# Reading the interface between a minibinder and adenylate kinase

The target was adenylate kinase from Campylobacter hominis, an enzyme that transfers phosphate between adenine nucleotides. The site spanned several helices and neighbouring loops, with a mix of charged, polar and nonpolar side chains.

Target sequence: MKNLFLIIGAPGSGKTTDAGCIAQMNQSVAHYSTGDLLRAEVAKDSELGKKIDKIISGGNLVPLEIVINTITSAIHACEKDFIIIDGYPRSVEQMTELDKVLANEYDINLSAVIEVNVSEEVAKERVLGRARGADDNEEVFYNRMKVFVEPIEEIRKFYNEKGIFHSINGERTIEEIVTDINAIIVKKIVQG

Starting minibinder, 63 residues: QSIAKILENLKEETKILLENGEKEKARKVFQKIKGSPSLMQYFYVMYDDDADEFIEYAEEKLQ

Predicted structure:
């Protein structure tokens, strides 16, 4: 039985760093970002990797089937029983497709979905840093934020109705944030 | 060359030049990333938070 945890958050939330810290603290826990998995496929120079590269270079989203299959394959190939994926889902479609896949994958249990919450102001300060003048970096940030915000209420509702959604205040120290996330994950490790 | 390979090579070259203290060479290579809309779009899609972390690191070192 594989126990899956999803960590989501806005650009600048620190979700990837937080997830990495949890995996370092717990030898039974592996961590992948969705980006890591896609990059690994591209790095193989496989036909799938070439397809992914071409899609993204053309300004398109990676097809749902590719993303979900990549995640599922990584979970099954992982030797550890507890897996954190950060950066998934990024859309309602990704969320509902994962739910369908997990209904047929009896060896994978979605144990929790954790959002690292930050205000847009804090996210902006973290991503852009010091004021950089009027350049395209600010527009890129707002476009990334829009992609996150658009599906987020439906994602929160869906997982909250399943009783597995957790919201963590991301406007604290890394140690405080990681302590709260670790408490959620360790509870599931002990129960499983 | 794929855009993935171009980006990985530019990221690695930037990092090496910064660690060696070659700021002006590093700045030129880093600007090849930041000055390309297609590379920046790919960077954020495939790296997300890691892209932000790399940009912050590079900009701090180039100060």
């Amino acid at each position: 039985m594989k126990n899956l945890f999803l960590i989501i958050g806005a650009p600048g939330s620190g979700k990837t760093t937080d997830a990495g810290c949890i995996a370092q603290m717990n030898q039974s826990v592996a961590h992948y970002s969705t980006g890591d998995l896609l990059r690994a496929e591209v790095a193989k120079d496989s036909e799938l990797g070439k397809k992914i590269d071409k899609i993204i270079s053309g300004g398109n989203l990676v097809p749902l089937e590719i993303v979900i299959n990549t995640i599922t394959s990584a979970i099954h190939a992982c030797e550890k029983d507890f897996i954190i994926i950060d950066g998934y889902p990024r859309s309602v479609e990704q969320m509902t497709e994962l739910d369908k896949v997990l209904a047929n994958e009896y060896d994978i249990n979605l144990s929790a979905v954790i959002e690292v919450n930050v205000s847009e102001e804090v996210a902006k300060e973290r991503v852009l840093g010091r004021a950089r003048g009027a350049d395209d970096n600010e527009e890129v940030f707002y476009n990334r934020m829009k992609v996150f915000v658009e599906p987020i209420e439906e994602i929160r509702k869906f997982y909250n109705e399943k009783g597995i959604f957790h919201s963590i205040n991301g406007e604290r120290t890394i140690e405080e944030i990681v302590t709260d996330i670790n408490a959620i994950i360790v509870k599931k490790i002990v129960q499983g | 060359q794929s855009i993935a390979k171009i980006l990985e090579n530019l990221k690695e070259e930037t990092k090496i030049l910064l660690e060696n203290g070659e700021k002006e060479k590093a700045r030129k290579v880093f600007q090849k990333i930041k000055g390309s809309p297609s590379l920046m779009q790919y960077f954020y899609v495939m790296y997300d938070d890691d892209a932000d972390e790399f940009i912050e690191y590079a900009e701090e070192k180039l100060q």

All structures and binding effects were computed, not measured, and may be mistaken. Each variant was made from the working design, meaning the best one up to that point, and compared with it.

## The aspartates leading into helix 4

The changes D48Y and Q63D together left the binder's predicted hold on the target looser. Binder D48, in the loop before helix 4, had formed salt bridges with target K15, R90 and R144, while binder Q63 had no steady partner. The variant could not be placed reliably. Losing the negative charge was a plausible cause, though the two changes were not separated.

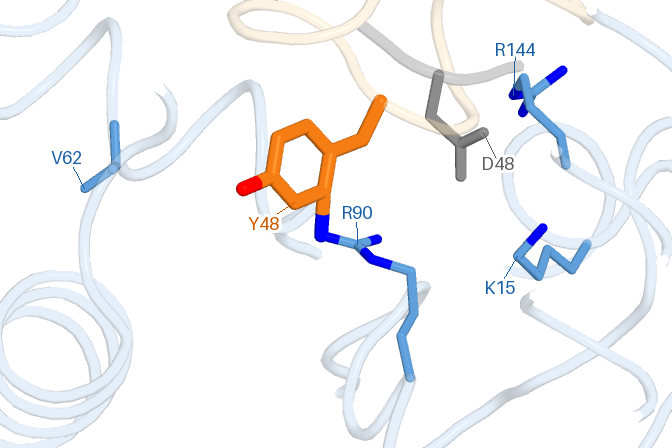
D48Y near target K15, V62, R90 and R144, with the old side chain gray, the new one orange and target residues blue. Here and below, any dashes link polar atoms that lie close in one sampled model; the description keeps to bonds found in a majority of the models.

The D49W variant's modelled grip was looser than the starting design's. Binder D49, in helix 4, had paired with the charge of target K15, rested against T16 and hydrogen-bonded to the backbone of both. No trustworthy binding geometry emerged with tryptophan, whose large neutral ring was probably a poor substitute for a compact carboxylate.

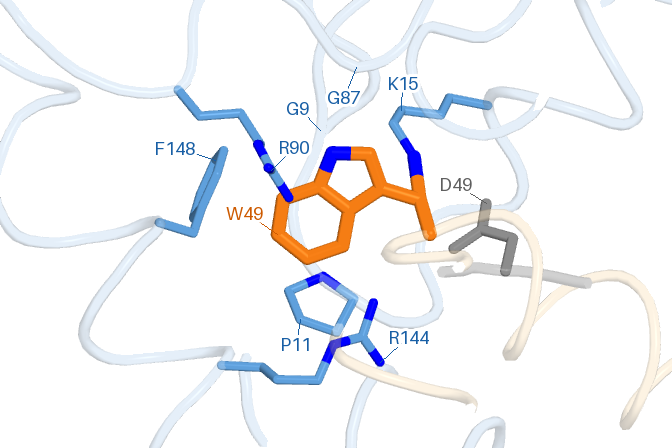
D49W near target G9, P11, K15, G87, R90, R144 and F148.

With D49Q, the binder was expected to associate less readily. Its position on the target was uncertain. Glutamine can still form hydrogen bonds, so the result suggested that the site around target K15 and T16 called for aspartate's charge, its short reach, or both.

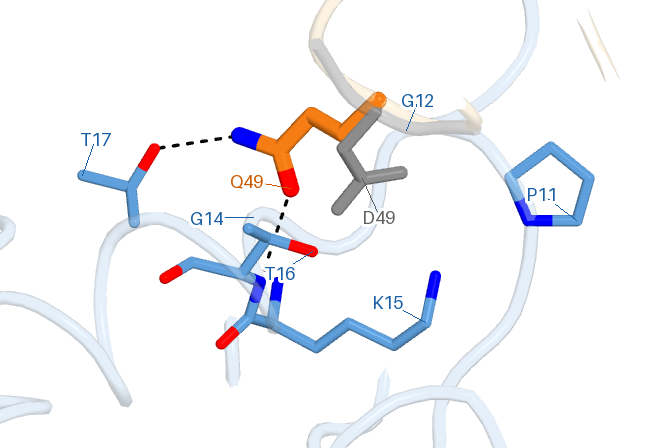
D49Q near target P11, G12, G14, K15, T16 and T17.

## The start of helix 1

In the model, I3T appeared to make the binder far better at binding, and this variant became the working design. Isoleucine had simply leaned on target S57. Threonine hydrogen-bonded to that serine and added a backbone hydrogen bond to target D53. Elsewhere, binder Y42 gained a hydrogen bond to target D53 as binder S2 lost one, and binder D49 lost its bond to the target K15 backbone. A small hydroxyl-bearing side chain seemed to suit this polar patch.

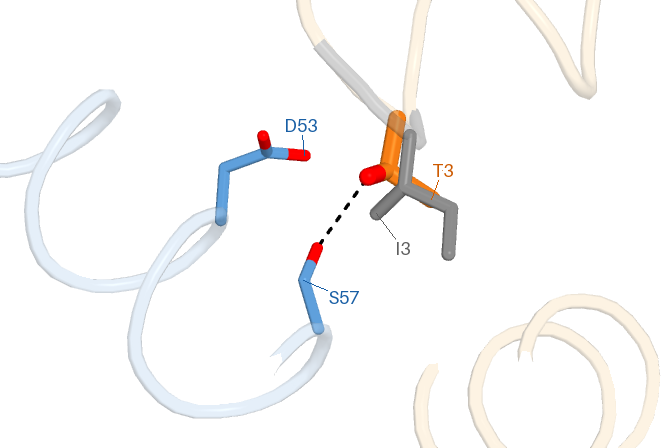
I3T beside target D53 and S57.

Combining T3M with K34T gave a weaker predicted binder. Methionine lay against target S57 without threonine's hydrogen bonds, and position 34 in binder helix 2 lost a glancing contact with target N137. The missing hydrogen bonds offered a likely explanation, but K34T could have contributed.

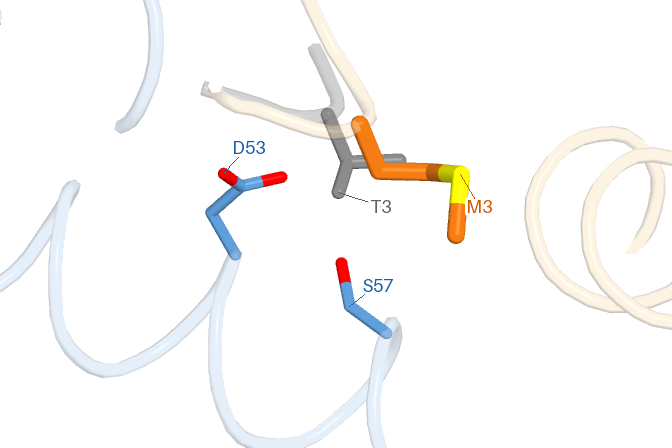
T3M beside target D53 and S57.

## Helix 3 and the adjoining acidic stretch

M40H left the computed hold much looser. Binder M40, in helix 3, had no lasting contact with the target. Histidine only grazed target V140, while binder Y42 picked up a contact with target S57. These small shifts did not explain so large a loss.

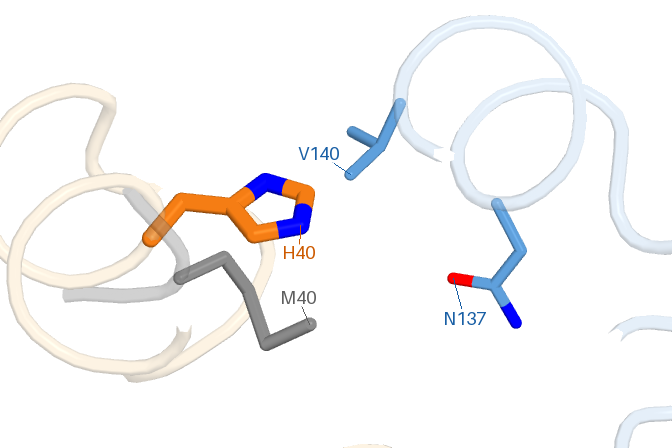
M40H near target N137 and V140.

The design carrying Y47Q and D49Q had a far looser predicted grip and no dependable placement. Binder Y47 had lain against target R39, and binder D49 had engaged target K15 and T16. D49Q had already been unfavorable alone, but in the starting design, so the share due to losing the tyrosine ring remained unknown.

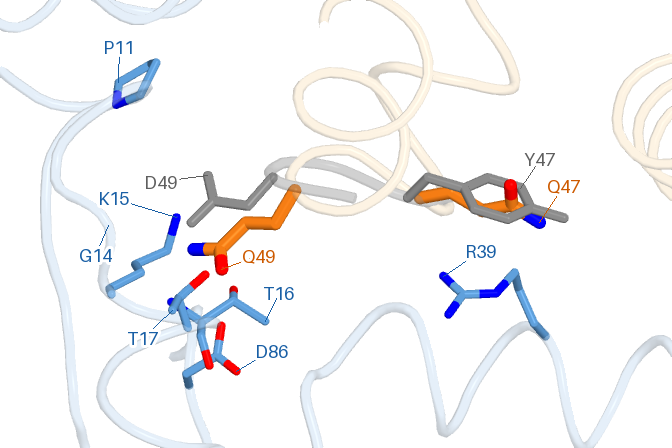
D49Q and Y47Q, laid onto the earlier design's pose, with target P11, G14, K15, T16, T17, R39 and D86.

With D48W, the binder was predicted to associate far less readily, and its orientation was unresolved. This single change removed the carboxylate that had bridged to target K15, R90 and R144. Like the earlier tyrosine, tryptophan offered bulk without charge, probably a poor match for this basic cluster.

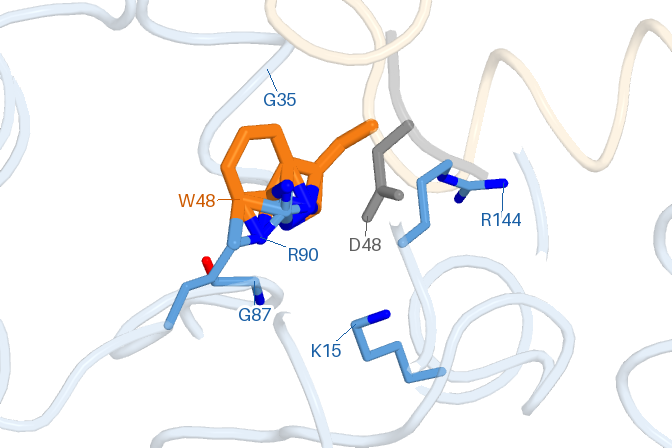
D48W near target K15, G35, G87, R90 and R144.

Y42R appeared to leave the modelled binder much worse at binding. Binder Y42, in helix 3, had hydrogen-bonded to target D53 and nestled against both D53 and I56. Arginine might in principle pair with that aspartate, yet no convincing complex formed in the model, suggesting that the ring's shape and packing mattered.

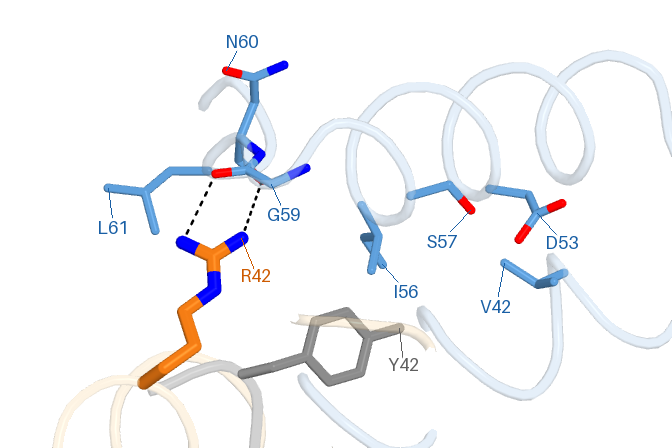
Y42R near target V42, D53, I56, S57, G59, N60 and L61.

Y42L with L62P made a far weaker predicted binder, with no reliable position on the target. Leucine kept nonpolar character but lacked the hydroxyl for target D53. Binder L62 had no steady target contact, although proline could have disturbed helix 4. Either change might have been responsible.

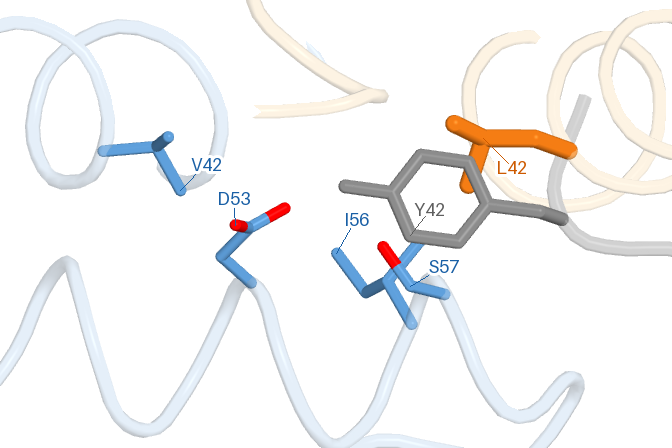
Y42L near target V42, D53, I56 and S57.

## Side chains along helices 1, 3 and 4

I6K left the predicted hold about as it was, and it was not carried forward. Neither side chain at this helix 1 position engaged the target steadily, which probably explained why a new charge was tolerated.

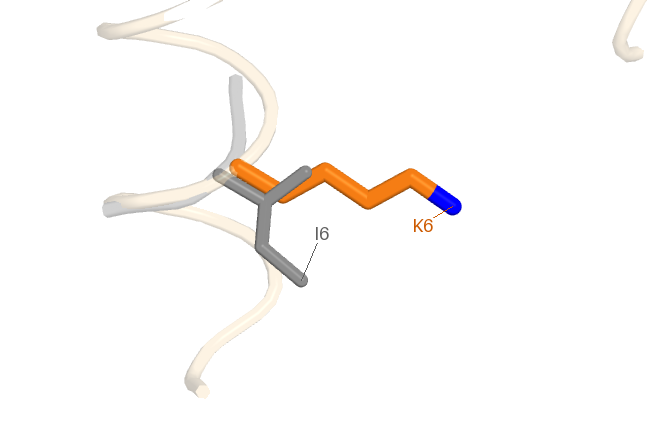
I6K, with no target residue close enough to be drawn.

The Y44Q variant's computed grip was much looser than the working design's. From helix 3, both tyrosine and glutamine touched target V140 and R144, so the contact partners alone did not account for the loss. A broad aromatic ring may have covered the valine and arginine better than a flexible amide could.

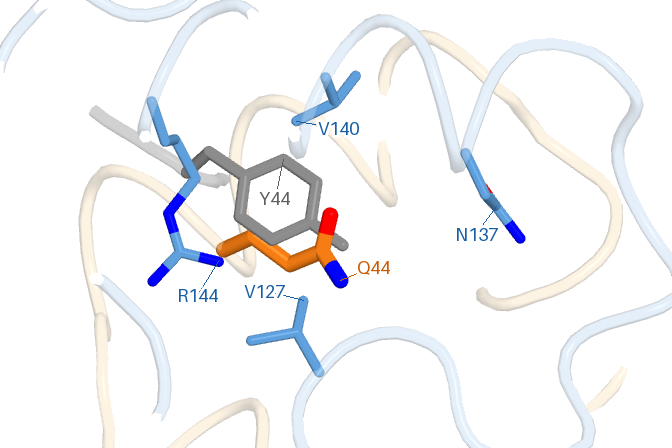
Y44Q near target V127, N137, V140 and R144.

With T3Q and D50E, the binder was expected to associate less readily. Glutamine rested on target S57 but lost threonine's hydrogen bonds, although binder S2 regained its bond to target D53. In helix 4, binder E50 kept the aspartate's salt bridge to target R39 and its closeness to the like-charged target D36. The result fitted a preference for threonine at position 3 without isolating it.

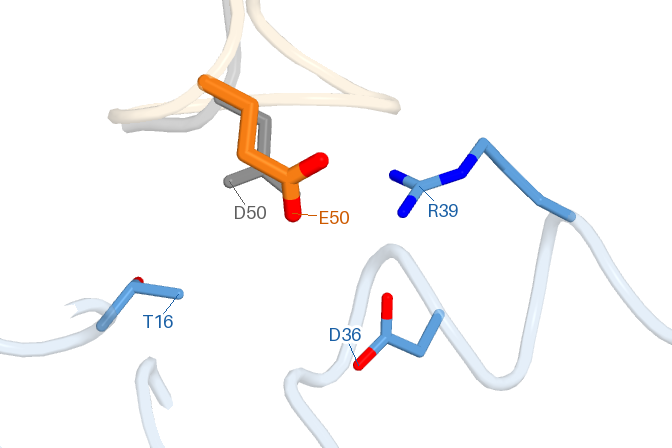
D50E near target T16, D36 and R39.

In the model, E53D appeared to leave the binder neither clearly better nor worse, and the working design stayed unchanged. Binder E53, in helix 4, had hydrogen-bonded to target T17, which the shorter aspartate only just reached. That bond apparently contributed little.

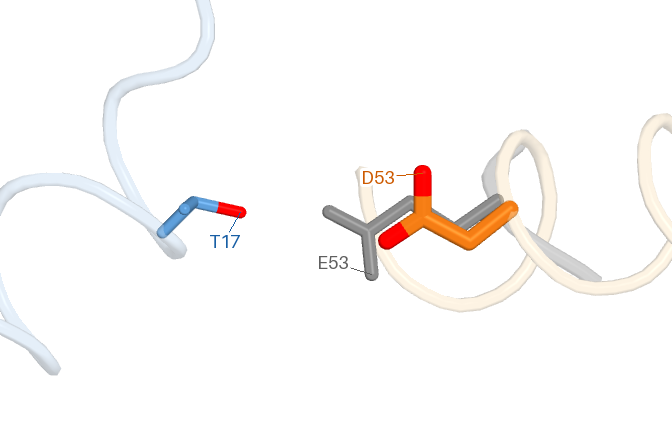
E53D beside target T17.

Y42R paired with Y47Q was a much weaker predicted binder and could not be docked with confidence. The pair removed the helix 3 rings that had met target D53, I56 and R39. Because Y42R alone had already caused a large loss, this design said little about binder Y47.

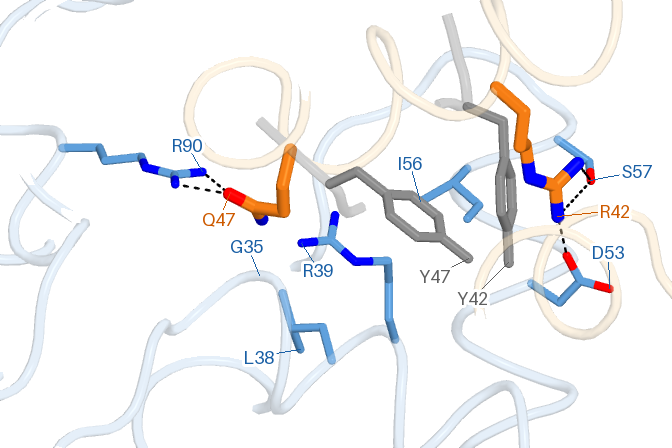
Y47Q and Y42R near target G35, L38, R39, D53, I56, S57 and R90.

Y44Q and D48A together left the modelled hold far looser, with the binding geometry in doubt. Binder Y44 had covered target V140 and R144, while binder D48 had bridged to target K15, R90 and R144. Target R144 thus lost both an aromatic neighbour and a charge partner. Y44Q was very costly alone, so the effect of alanine could not be singled out.

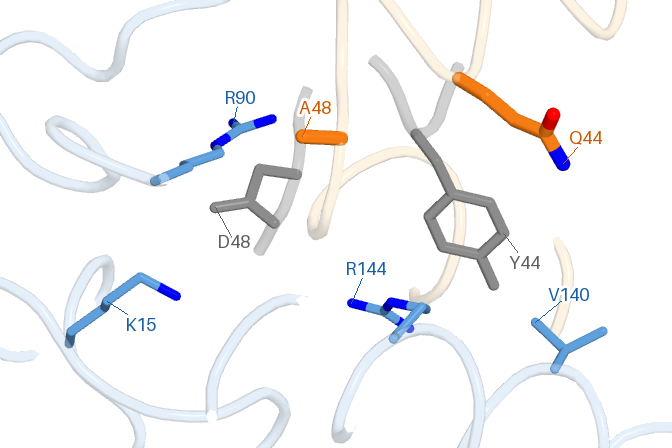
D48A and Y44Q near target K15, R90, V140 and R144.

The design with A4Y and E56Q had a tighter predicted grip, and both changes entered the working design. In helix 1, tyrosine kept alanine's backbone hydrogen bond to target D53 and reached across target R39, V42 and A43. In helix 4, binder E56 had merely brushed target R126, whereas glutamine hydrogen-bonded to its backbone. An amide can donate a hydrogen bond where a carboxylate cannot. The gain could have come from that bond, the added packing, or both.

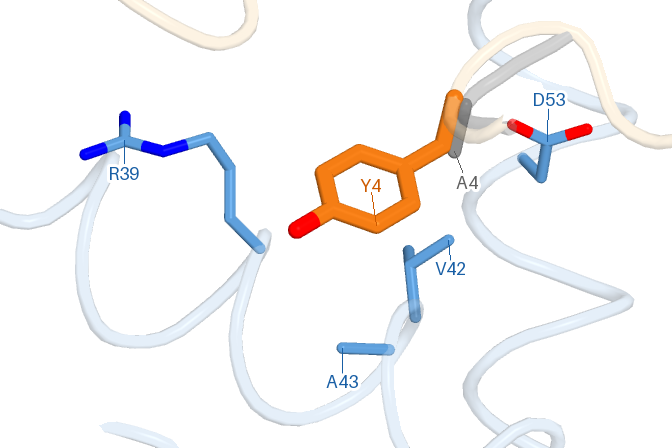
A4Y near target R39, V42, A43 and D53.

With Q41H, the binder was predicted to associate more readily, and the change was kept. Binder Q41, in helix 3, had lacked a steady partner. Histidine settled against target I56 and G59 and hydrogen-bonded to the backbone of G59 and N60. Its flat, polar ring probably suited this target loop by supplying packing and hydrogen bonding at once.

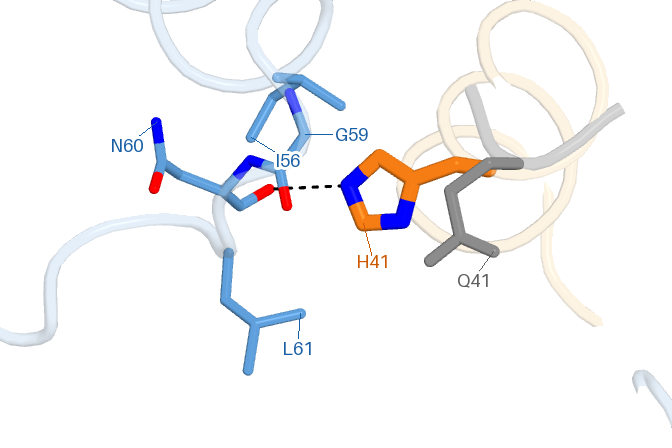
Q41H near target I56, G59, N60 and L61.

## The interface as a whole

The best design carried I3T, A4Y, Q41H and E56Q, and was predicted to bind far better than the starting design.

Final sequence: QSTYKILENLKEETKILLENGEKEKARKVFQKIKGSPSLMHYFYVMYDDDADEFIQYAEEKLQ

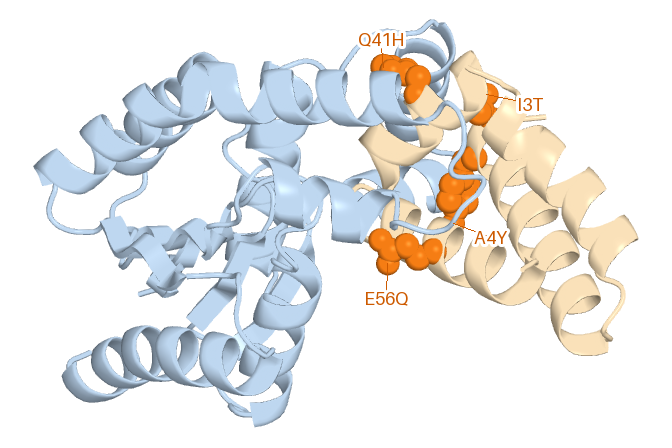
The whole final complex, with the target pale blue, the binder pale orange and the side chains that differ from the start as orange spheres.

The predictions favored a binder with two acidic anchors: D48 facing target K15, R90 and R144, and D49 facing target K15 and T16. In helix 3 they favored rings, with binder H41 at the target's G59 and N60 loop, binder Y42 on target D53 and I56, and binder Y44 on target V140 and R144. Binder V45, M46 and Y47 added packing, and binder D50 and D52 added salt bridges, though none was tested alone.

At binder position 3, the predictions preferred a small hydrogen-bonding threonine. Tyrosine at position 4 and glutamine at 56 were supported only as a pair, while I6K and E53D made little difference. The changes to avoid, by these predictions, were neutral or bulky replacements for the anchoring aspartates, loss of the rings at binder positions 42 and 44, and histidine at position 40.